# Editing a minibinder against an iron-containing alcohol dehydrogenase

The target is an iron-containing alcohol dehydrogenase from Megamonas funiformis.

Target sequence: MSQQVYLPSYSIGEDVYKRVPQICSNYGKTAIVIGGEISLSKVKDKLLTAMKGTDIKLLDFIWYRGNATRENIERLKNMKTVQMADMIFAVGGGKSMDTCKALADMLKKPVFTFPTIASNCAPVTALCILYGKDKVEFYDAQKPAIHCFIDTKIISNAPIKYLRAGIGDALSKQYEVCFNTRGLKLL

Starting binder: MIEKLIQLIKKLIQLLKEFDNDDDDDDKRELRKKLIKTLFTIQFELYEFFYYYYNDDDDDDDD

This is the structural model for those sequences.
């Protein structure tokens, strides 16, 4: 059976995690939740509440150990609960997203993103930035995450500097759009 | 599609001006949520635009 590659879809709102069972149920019955310690604590209760009474079981909440490295990805690949999970729930900011997207690509498993800050586009894209001892590696997953769940309450509780950074990142890219479309102007 | 992106960016800039000029904590909380929603919408529109723009560049392989 072949699978068509899609651009990621998304849900935005204050209670979007309640949509997780409906959206994710087509991809399996078990998920592993991977993220940073603080970001996991921010989403855990909402995710568990959203899964209550549904077919989806969260196998565990696992810390990715703080950096997007091949060593941390290999540790995750070798965990029994990760191997047993049908799908990966990536929680946090850019480094946890890149760790989980690369892990999911290597394991050939669907991945869903749950950003807790709005500082960059990692939850959206297929590009993963991995950090080695002396260099940065660009890992290009075959596809982005299937769906991004953007809870505005959770993200709004993060320090404002992360939101300002994300706004700056998005505004810098509008210049590329204007240049590449040869005269479509932004304000 | 391009016009939608431009309008979203104009909205983001206007919301940021309102946020920076507002001193009421409750207004700023609601403005922050609007900023987040608009920003992520822009990020997905940008990814879609560049994804299709790059993929259209592969039409002309010179053999």
């Amino acid at each position: 059976m072949s699978q068509q590659v899609y651009l990621p879809s998304y849900s935005i709102g204050e209670d979007v995690y309640k949509r997780v069972p409906q959206i994710c149920s087509n991809y399996g019955k078990t998920a592993i939740v991977i993220g940073g310690e603080i970001s996991l604590s921010k989403v855990k209760d909402k995710l568990l509440t959203a899964m209550k009474g549904t077919d989806i079981k969260l196998l565990d909440f696992i810390w990715y150990r703080g950096n997007a490295t091949r060593e941390n990805i290999e540790r995750l690949k070798n965990m029994k609960t990760v191997q047993m999970a049908d799908m990966i729930f990536a929680v946090g900011g850019g480094k946890s997203m890149d760790t989980c997207k690369a892990l999911a690509d290597m394991l050939k498993k669907p991945v869903f993103t749950f950003p807790t800050i709005a500082s960059n586009c990692a939850p959206v894209t297929a590009l993963c930035i991995l950090y080695g001892k002396d260099k940065v590696e660009f890992y290009d997953a075959q596809k982005p995450a299937i769906h991004c769940f953007i809870d505005t309450k959770i993200i709004s509780n993060a320090p404002i500097k992360y939101l300002r950074a994300g706004i700056g990142d998005a505004l810098s890219k509008q210049y590329e759009v204007c240049f590449n479309t040869r005269g479509l102007k932004l304000l | 599609m391009i016009e939608k992106l431009i309008q979203l960016i104009k909205k983001l800039i206007q919301l940021l001006k309102e946020f920076d000029n507002d001193d009421d904590d409750d207004d700023k909380r609601e403005l922050r949520k609007k900023l987040i929603k608009t920003l992520f919408t822009i990020q997905f529109e940008l990814y879609e635009f560049f994804y299709y723009y790059y993929n259209d560049d592969d039409d002309d392989d010179d053999d």

All structures and outcomes here are computed predictions, and none has been measured in an experiment.

## Design 1: L5A/L12V/F40L/E48W

L5A/L12V/F40L/E48W, applied to the starting binder, is predicted to yield a much looser binder. The variant has no reliable placement on the target, so only the old contacts can guide us.

In the binder's first helix, L5 rests against target V177 and L12 against target I167. In its second helix, F40 sits among target P115, A118, I150 and I155, while E48 touches target L7. Three edits shrink hydrophobic side chains, which may leave gaps, and the fourth adds a bulky ring. Their effects cannot be separated. The starting binder remains the reference, the design to beat.

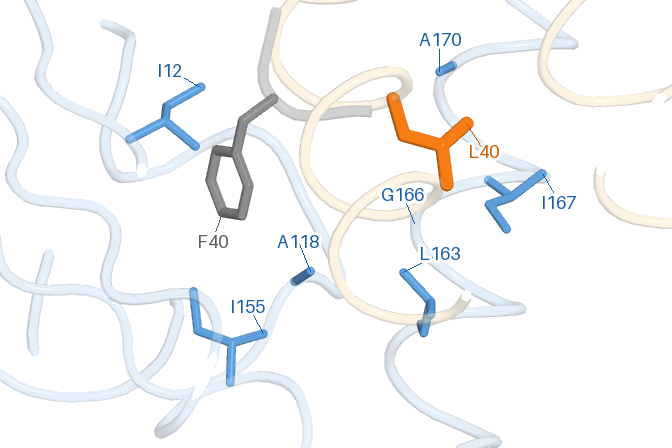
Binder edit F40L, with the variant laid onto the earlier design's pose, shows the old side chain in gray, the new one in orange, and target residues including A118, I155 and L163 in blue. Only one of the repeated predictions is pictured each time, with dashes for its possible hydrogen bonds; the discussion ignores those that don't recur across predictions.

## Design 2: I6V/F44I

I6V/F44I on the binder: predicted binding is down against the reference, and the pose becomes uncertain.

Binder I6, in the first helix, touches target L186. Binder F44, in the second, lies against target P8, Y10, V124 and C148, a largely nonpolar patch. Both replacements stay hydrophobic but are smaller, and isoleucine also trades a flat ring for a branch near the backbone. The cost could come from either edit or from the pairing, and neither is kept.

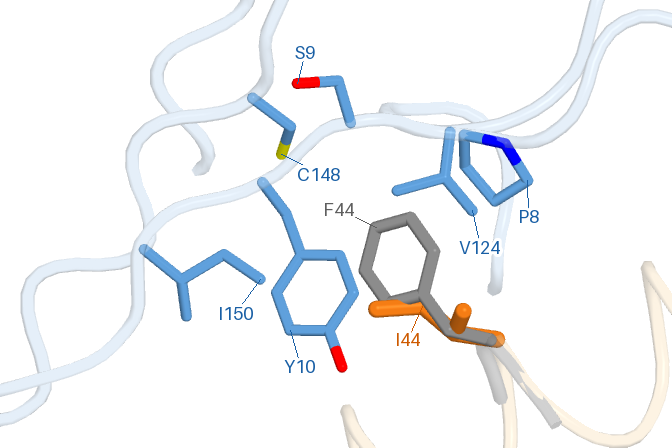
Binder edit F44I is shown with target P8, Y10, V124 and C148.

## Design 3: I2E/L12A/F44W/Y51Q

Given I2E/L12A/F44W/Y51Q, the variant is expected to fall far short of the reference in binding the target. No dependable pose emerges.

I2E puts a charge where the binder touches target V177 and T181. L12A removes most of the side chain that meets target I167, and Y51Q takes an aromatic ring away from target L7. F44W asks the patch around target Y10 to accept a larger ring. Lost nonpolar contact and crowding are both plausible causes. The reference is unchanged.

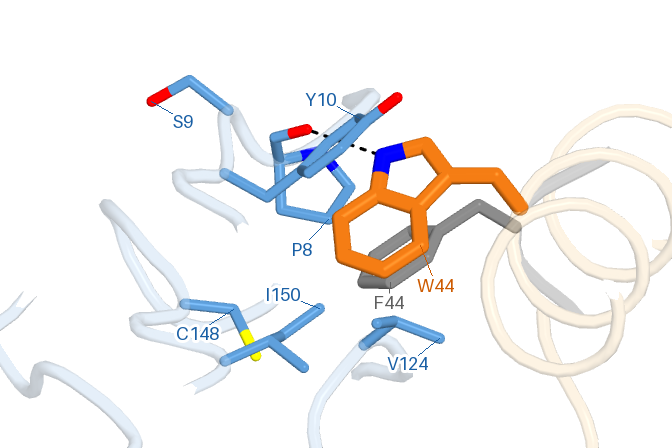
Binder edit F44W is shown with target P8, Y10, V124 and C148.

## Design 4: F19M/Y51I

Predicted consequence of F19M/Y51I: preserved binding.

Binder M19, in the first helix, meets target I160 just as phenylalanine does, so a flexible nonpolar chain appears able to stand in for the ring. Late in the second helix, I51 touches target V5 where the tyrosine touches L7. Elsewhere, binder I13 loses contact with target L171. Neither position seems to require an aromatic residue, but with no gain the edits are set aside.

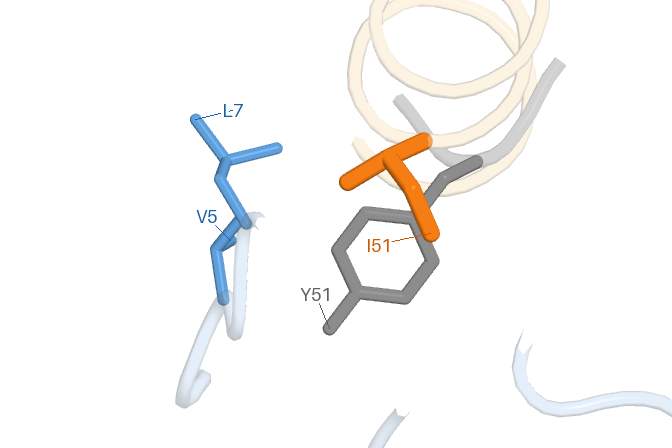
Binder edit Y51I is shown with target V5 and L7.

## Design 5: L39P/L46V

L39P/L46V, applied to the reference, yields a far looser binder in the prediction, with no trustworthy pose.

Both positions lie in the binder's second helix and face a target helix, L39 at G166 and I167, and L46 at K173. Proline lacks the backbone NH that a helix needs for hydrogen bonding, and valine favors helices less than leucine does. A disturbed binder helix is a reasonable inference, though neither edit is tested alone. Both are dropped.

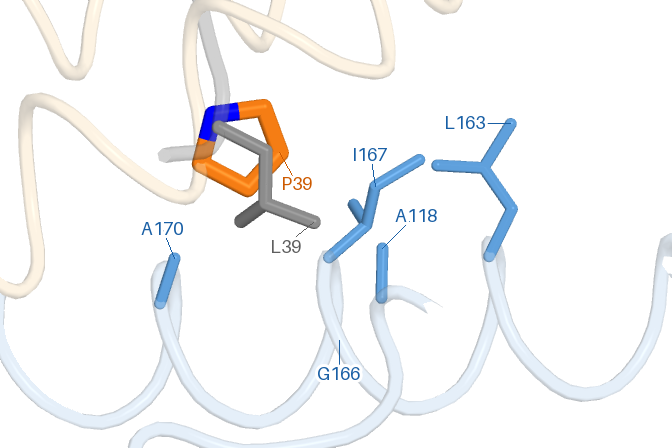
Binder edit L39P is shown with target L163, G166, I167 and A170.

## Design 6: R32Y/Q43W

R32Y/Q43W on the binder: computed binding is sharply up against the reference.

Both edits are in the second helix. Binder R32 hydrogen bonds to the backbone of target S156 and A158 and rests on S156 and I160. Y32 keeps that packing, extends it to target L163, and hydrogen bonds to the backbone of I155, A158 and P159. Tyrosine suits such a spot, offering a ring to nonpolar side chains and a hydroxyl to exposed backbone.

Binder Q43 touches only target C121. W43 spreads along the target loop from A118 to C121, reaches G166 and A170 on the neighboring helix, and hydrogen bonds to D169. The indole probably fills space that glutamine leaves empty while its NH finds a polar partner.

Nearby packing shifts too, with binder L39 gaining target L163 and binder I36 losing it. The credit belongs to the pair, and this design becomes the reference.

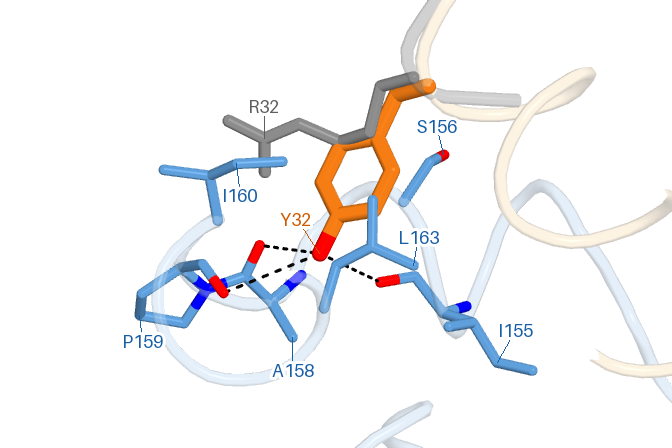
Binder edit R32Y is shown with target I155, S156, A158, P159, I160 and L163.

## Design 7: L5I/L46Q

Given L5I/L46Q, the variant is expected to surpass the reference in binding the target.

In the current reference, binder L5 lies against target Q174, and isoleucine keeps that contact. The visible change is at binder position 46. Leucine only packs against target K173, whereas glutamine also hydrogen bonds to target Q174 and the backbone of A170. A polar tip may suit this partly polar stretch of helix, although a contribution from L5I cannot be excluded. Both edits are carried forward in the new reference.

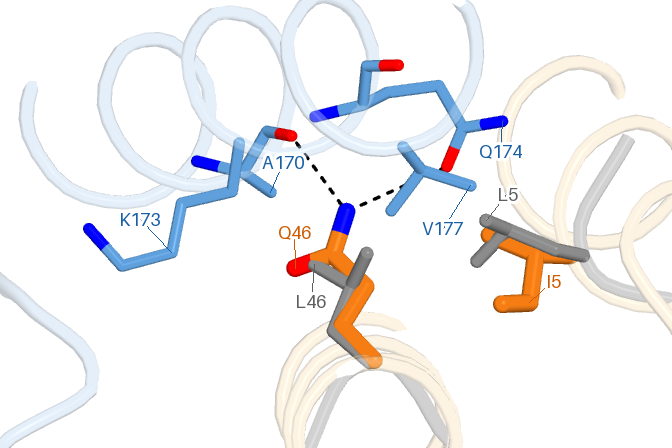
Binder edits L46Q and L5I are shown with target A170, K173, Q174 and V177.

## Design 8: F19S/R29S/I36W/F50E

Predicted consequence of F19S/R29S/I36W/F50E: greatly weakened binding. The binder no longer settles convincingly on the target.

The two serines are probably too short to replace binder F19's contact with target I160 and binder R29's hydrogen bonds to target S156 and N157. I36W forces a large ring into a site bounded by target T152, I155 and S156. F50E brings a negative charge to a position touching target E176 and V177, inviting repulsion. Any of these could contribute, and design 7 stays the reference.

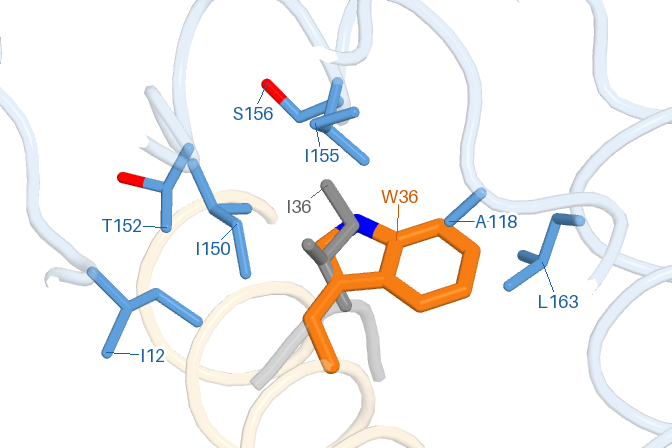
Binder edit I36W is shown with target T152, I155, S156 and L163.

## Design 9: I9L/K37R

I9L/K37R, applied to the reference, yields a binder predicted to be about equivalent to it.

Binder L9, in the first helix, touches target Q174 as isoleucine does. Binder R37, in the second, lies against target I12 as lysine does, presumably through the nonpolar stem both side chains share. Similar chemistry and unchanged partners fit the level result. The edits are not adopted.

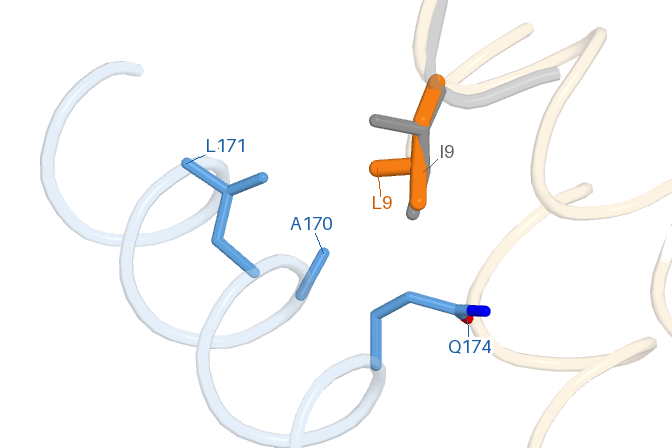
Binder edit I9L is shown with target A170, L171 and Q174.

## Design 10: L16M/E30N/Q46E/Y54R

L16M/E30N/Q46E/Y54R on the binder: modelled binding is essentially flat against the reference.

Binder M16 preserves leucine's contact with target I167. E30N removes a negative charge near target E14, and Y54R gives up a marginal touch on target N180; neither new residue makes a lasting contact. Binder E46 still rests against target K173 but loses glutamine's hydrogen bonds to A170 and Q174.

Relief of charge repulsion might offset that loss, or those bonds may matter less than they appear to. The reference stands.

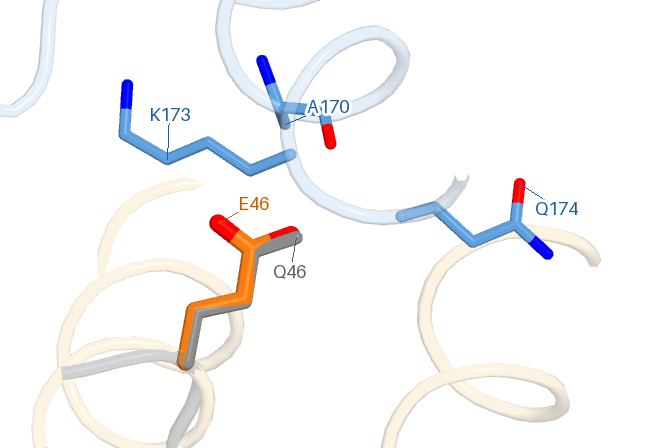
Binder edit Q46E is shown with target A170, K173 and Q174.

## Design 11: I9L/F19Y/L35M/E45L

Given I9L/F19Y/L35M/E45L, the variant is expected to outdo the reference in binding.

Binder L9 now reaches target L171 as well as Q174. Y19 retains the contact with target I160, and M35, in the second helix, retains the one with target L163. Binder position 45 has no persistent target partner before or after, and binder Q46 loses its packing against target K173.

The added nonpolar contact could help, but I9L brings no gain alongside K37R in design 9, so the contacts do not fully explain the result. All four edits pass into the new reference.

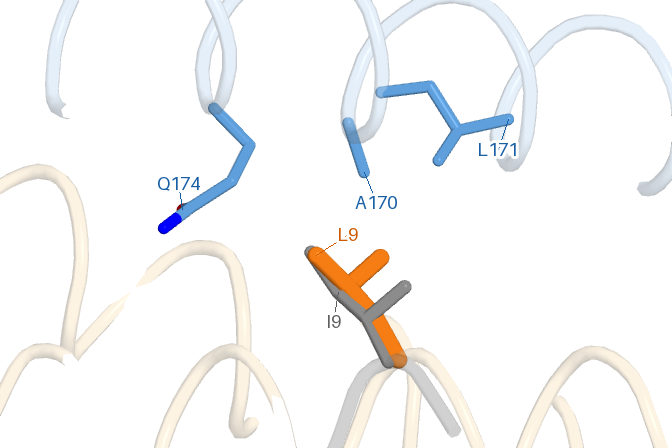
Binder edit I9L is shown with target A170, L171 and Q174.

## Design 12: I36M/Q46N

Predicted consequence of I36M/Q46N: weakened binding.

Binder M36 holds on to target T152 and I155 but loses S156. Asparagine is one carbon shorter than glutamine, and binder N46 only grazes target K173 and Q174, without the hydrogen bonds to A170 and Q174. Other contacts shift: binder L9 gains target A170, while binder L16 loses target I167 and binder K33 loses its packing on target E14.

Since Q46E also forfeits the hydrogen bonds with no net cost in design 10, shorter reach or the change at position 36 may matter more here. Design 11 remains the reference.

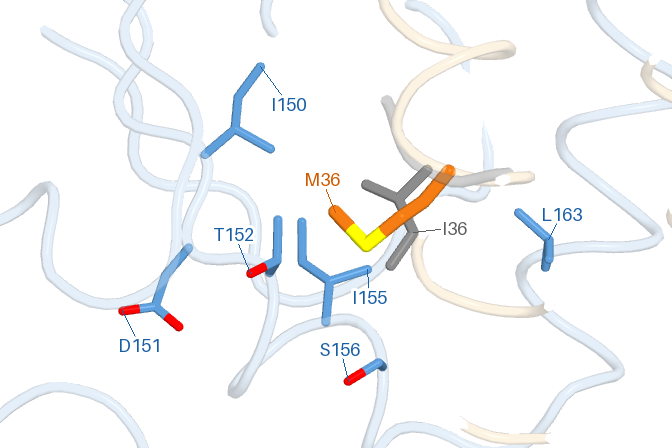
Binder edit I36M is shown with target T152, I155 and S156.

## Design 13: I5V/L39K/F40E/Y53F

I5V/L39K/F40E/Y53F, applied to the reference, is predicted to yield a much looser binder, whose position on the target is unresolved.

Binder L39 lies against target G166, and binder F40 is surrounded by target P115, A118, P123, I150 and I155. Burying charges in such nonpolar surroundings strips them of water with little compensation, which is the likeliest explanation. The milder I5V and Y53F, facing target Q174 and N180 respectively, cannot be judged separately. None is retained.

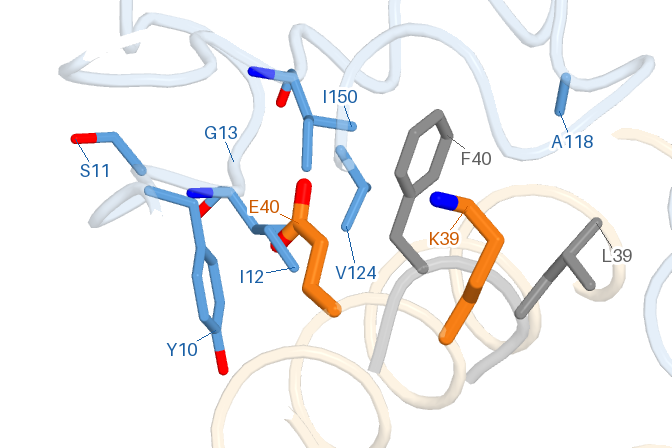
Binder edits F40E and L39K, with the variant laid onto the earlier design's pose, are shown with target Y10, I12, A118, V124 and I150.

## Design 14: K37R/E48R

K37R/E48R on the binder: predicted binding is about level with the reference.

Binder R37 keeps target I12 but loses T152. Binder R48, in the second helix, only brushes target L7, on which the glutamate rests. Binder Y53 picks up target T181, while binder R29, F40 and F44 lose their links to target S156, P123 and C148 respectively. Tolerance of a charge reversal suggests that the charge at position 48 matters little. The reference is unchanged.

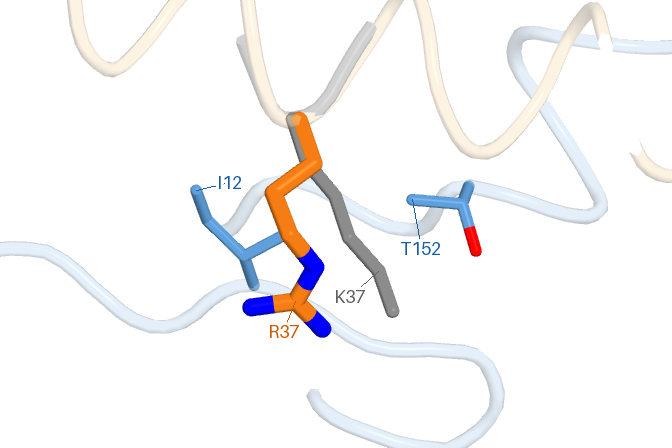
Binder edit K37R is shown with target I12 and T152.

## Design 15: F44V/N55H

Given F44V/N55H, the variant is expected to roughly equal the reference in binding the target.

Binder V44 still meets target P8, Y10 and V124, losing only C148, and nearby binder Y47 loses target L7 and V124. Binder H55, like the asparagine, scarcely reaches target Q3.

A small hydrophobic residue can evidently serve at position 44 here. That cautions against blaming size for the predicted loss in design 2, which has a different companion edit and an earlier reference. These edits are not kept.

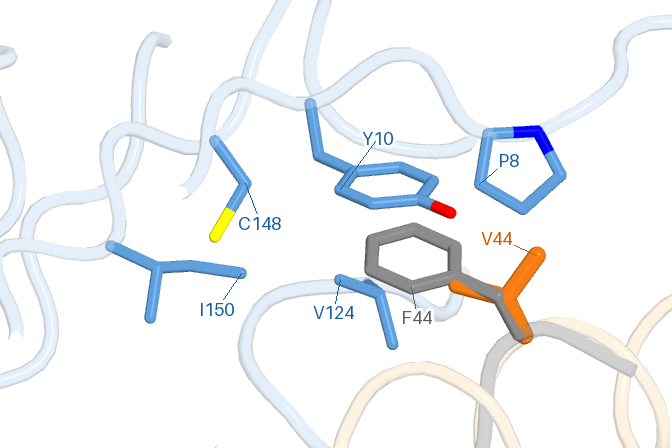
Binder edit F44V is shown with target P8, Y10, V124 and C148.

## The resulting binder

Design 11 is the best overall. It carries L5I/I9L/F19Y/R32Y/L35M/Q43W/E45L/L46Q, has a confidently modelled interface, and is predicted to bind far better than the starting binder.

Final binder: MIEKIIQLLKKLIQLLKEYDNDDDDDDKRELYKKMIKTLFTIWFLQYEFFYYYYNDDDDDDDD

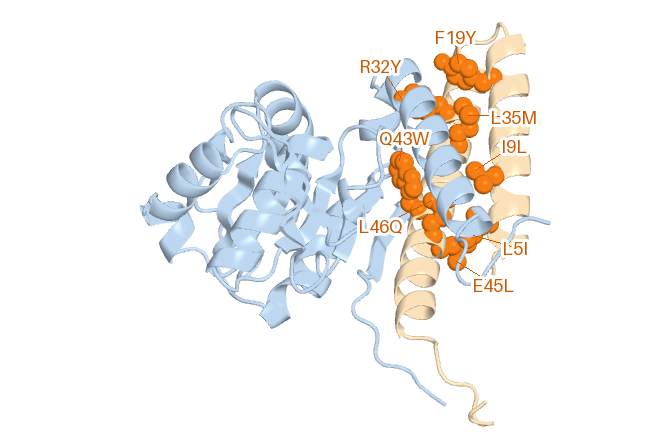
The whole final complex is shown with the target in pale blue, the binder in pale orange, and side chains that differ from the start as orange spheres.

## What this target wants from a binder

The predictions favor an intact second helix bearing large side chains that combine packing with hydrogen bonding. The largest gain comes jointly from binder Y32, against the target's I155 to L163 segment, and binder W43, between the target's A118 to C121 loop and D169. At binder position 46, they favor glutamine's reach toward target A170 and Q174, with glutamate tolerated in one combination.

Around these, the favored surface is hydrophobic: binder I36 by target I155, L39 against target G166, F40 in the pocket around target I150, and F44, Y47 and F50 further along. The first helix adds nonpolar contacts from binder L9, L12 and L16 to target L171 and I167, and binder D20 and K33 form salt bridges with target R164 and E14. Binder positions 19, 37, 44, 48 and 51 accept some substitution.

The predictions disfavor designs with proline in the second helix, charges at binder positions 39, 40 or 50, tryptophan at 36, or several hydrophobic contacts trimmed at once, including L12. Each warning comes from combined edits, so it marks a risk without proving any single edit responsible.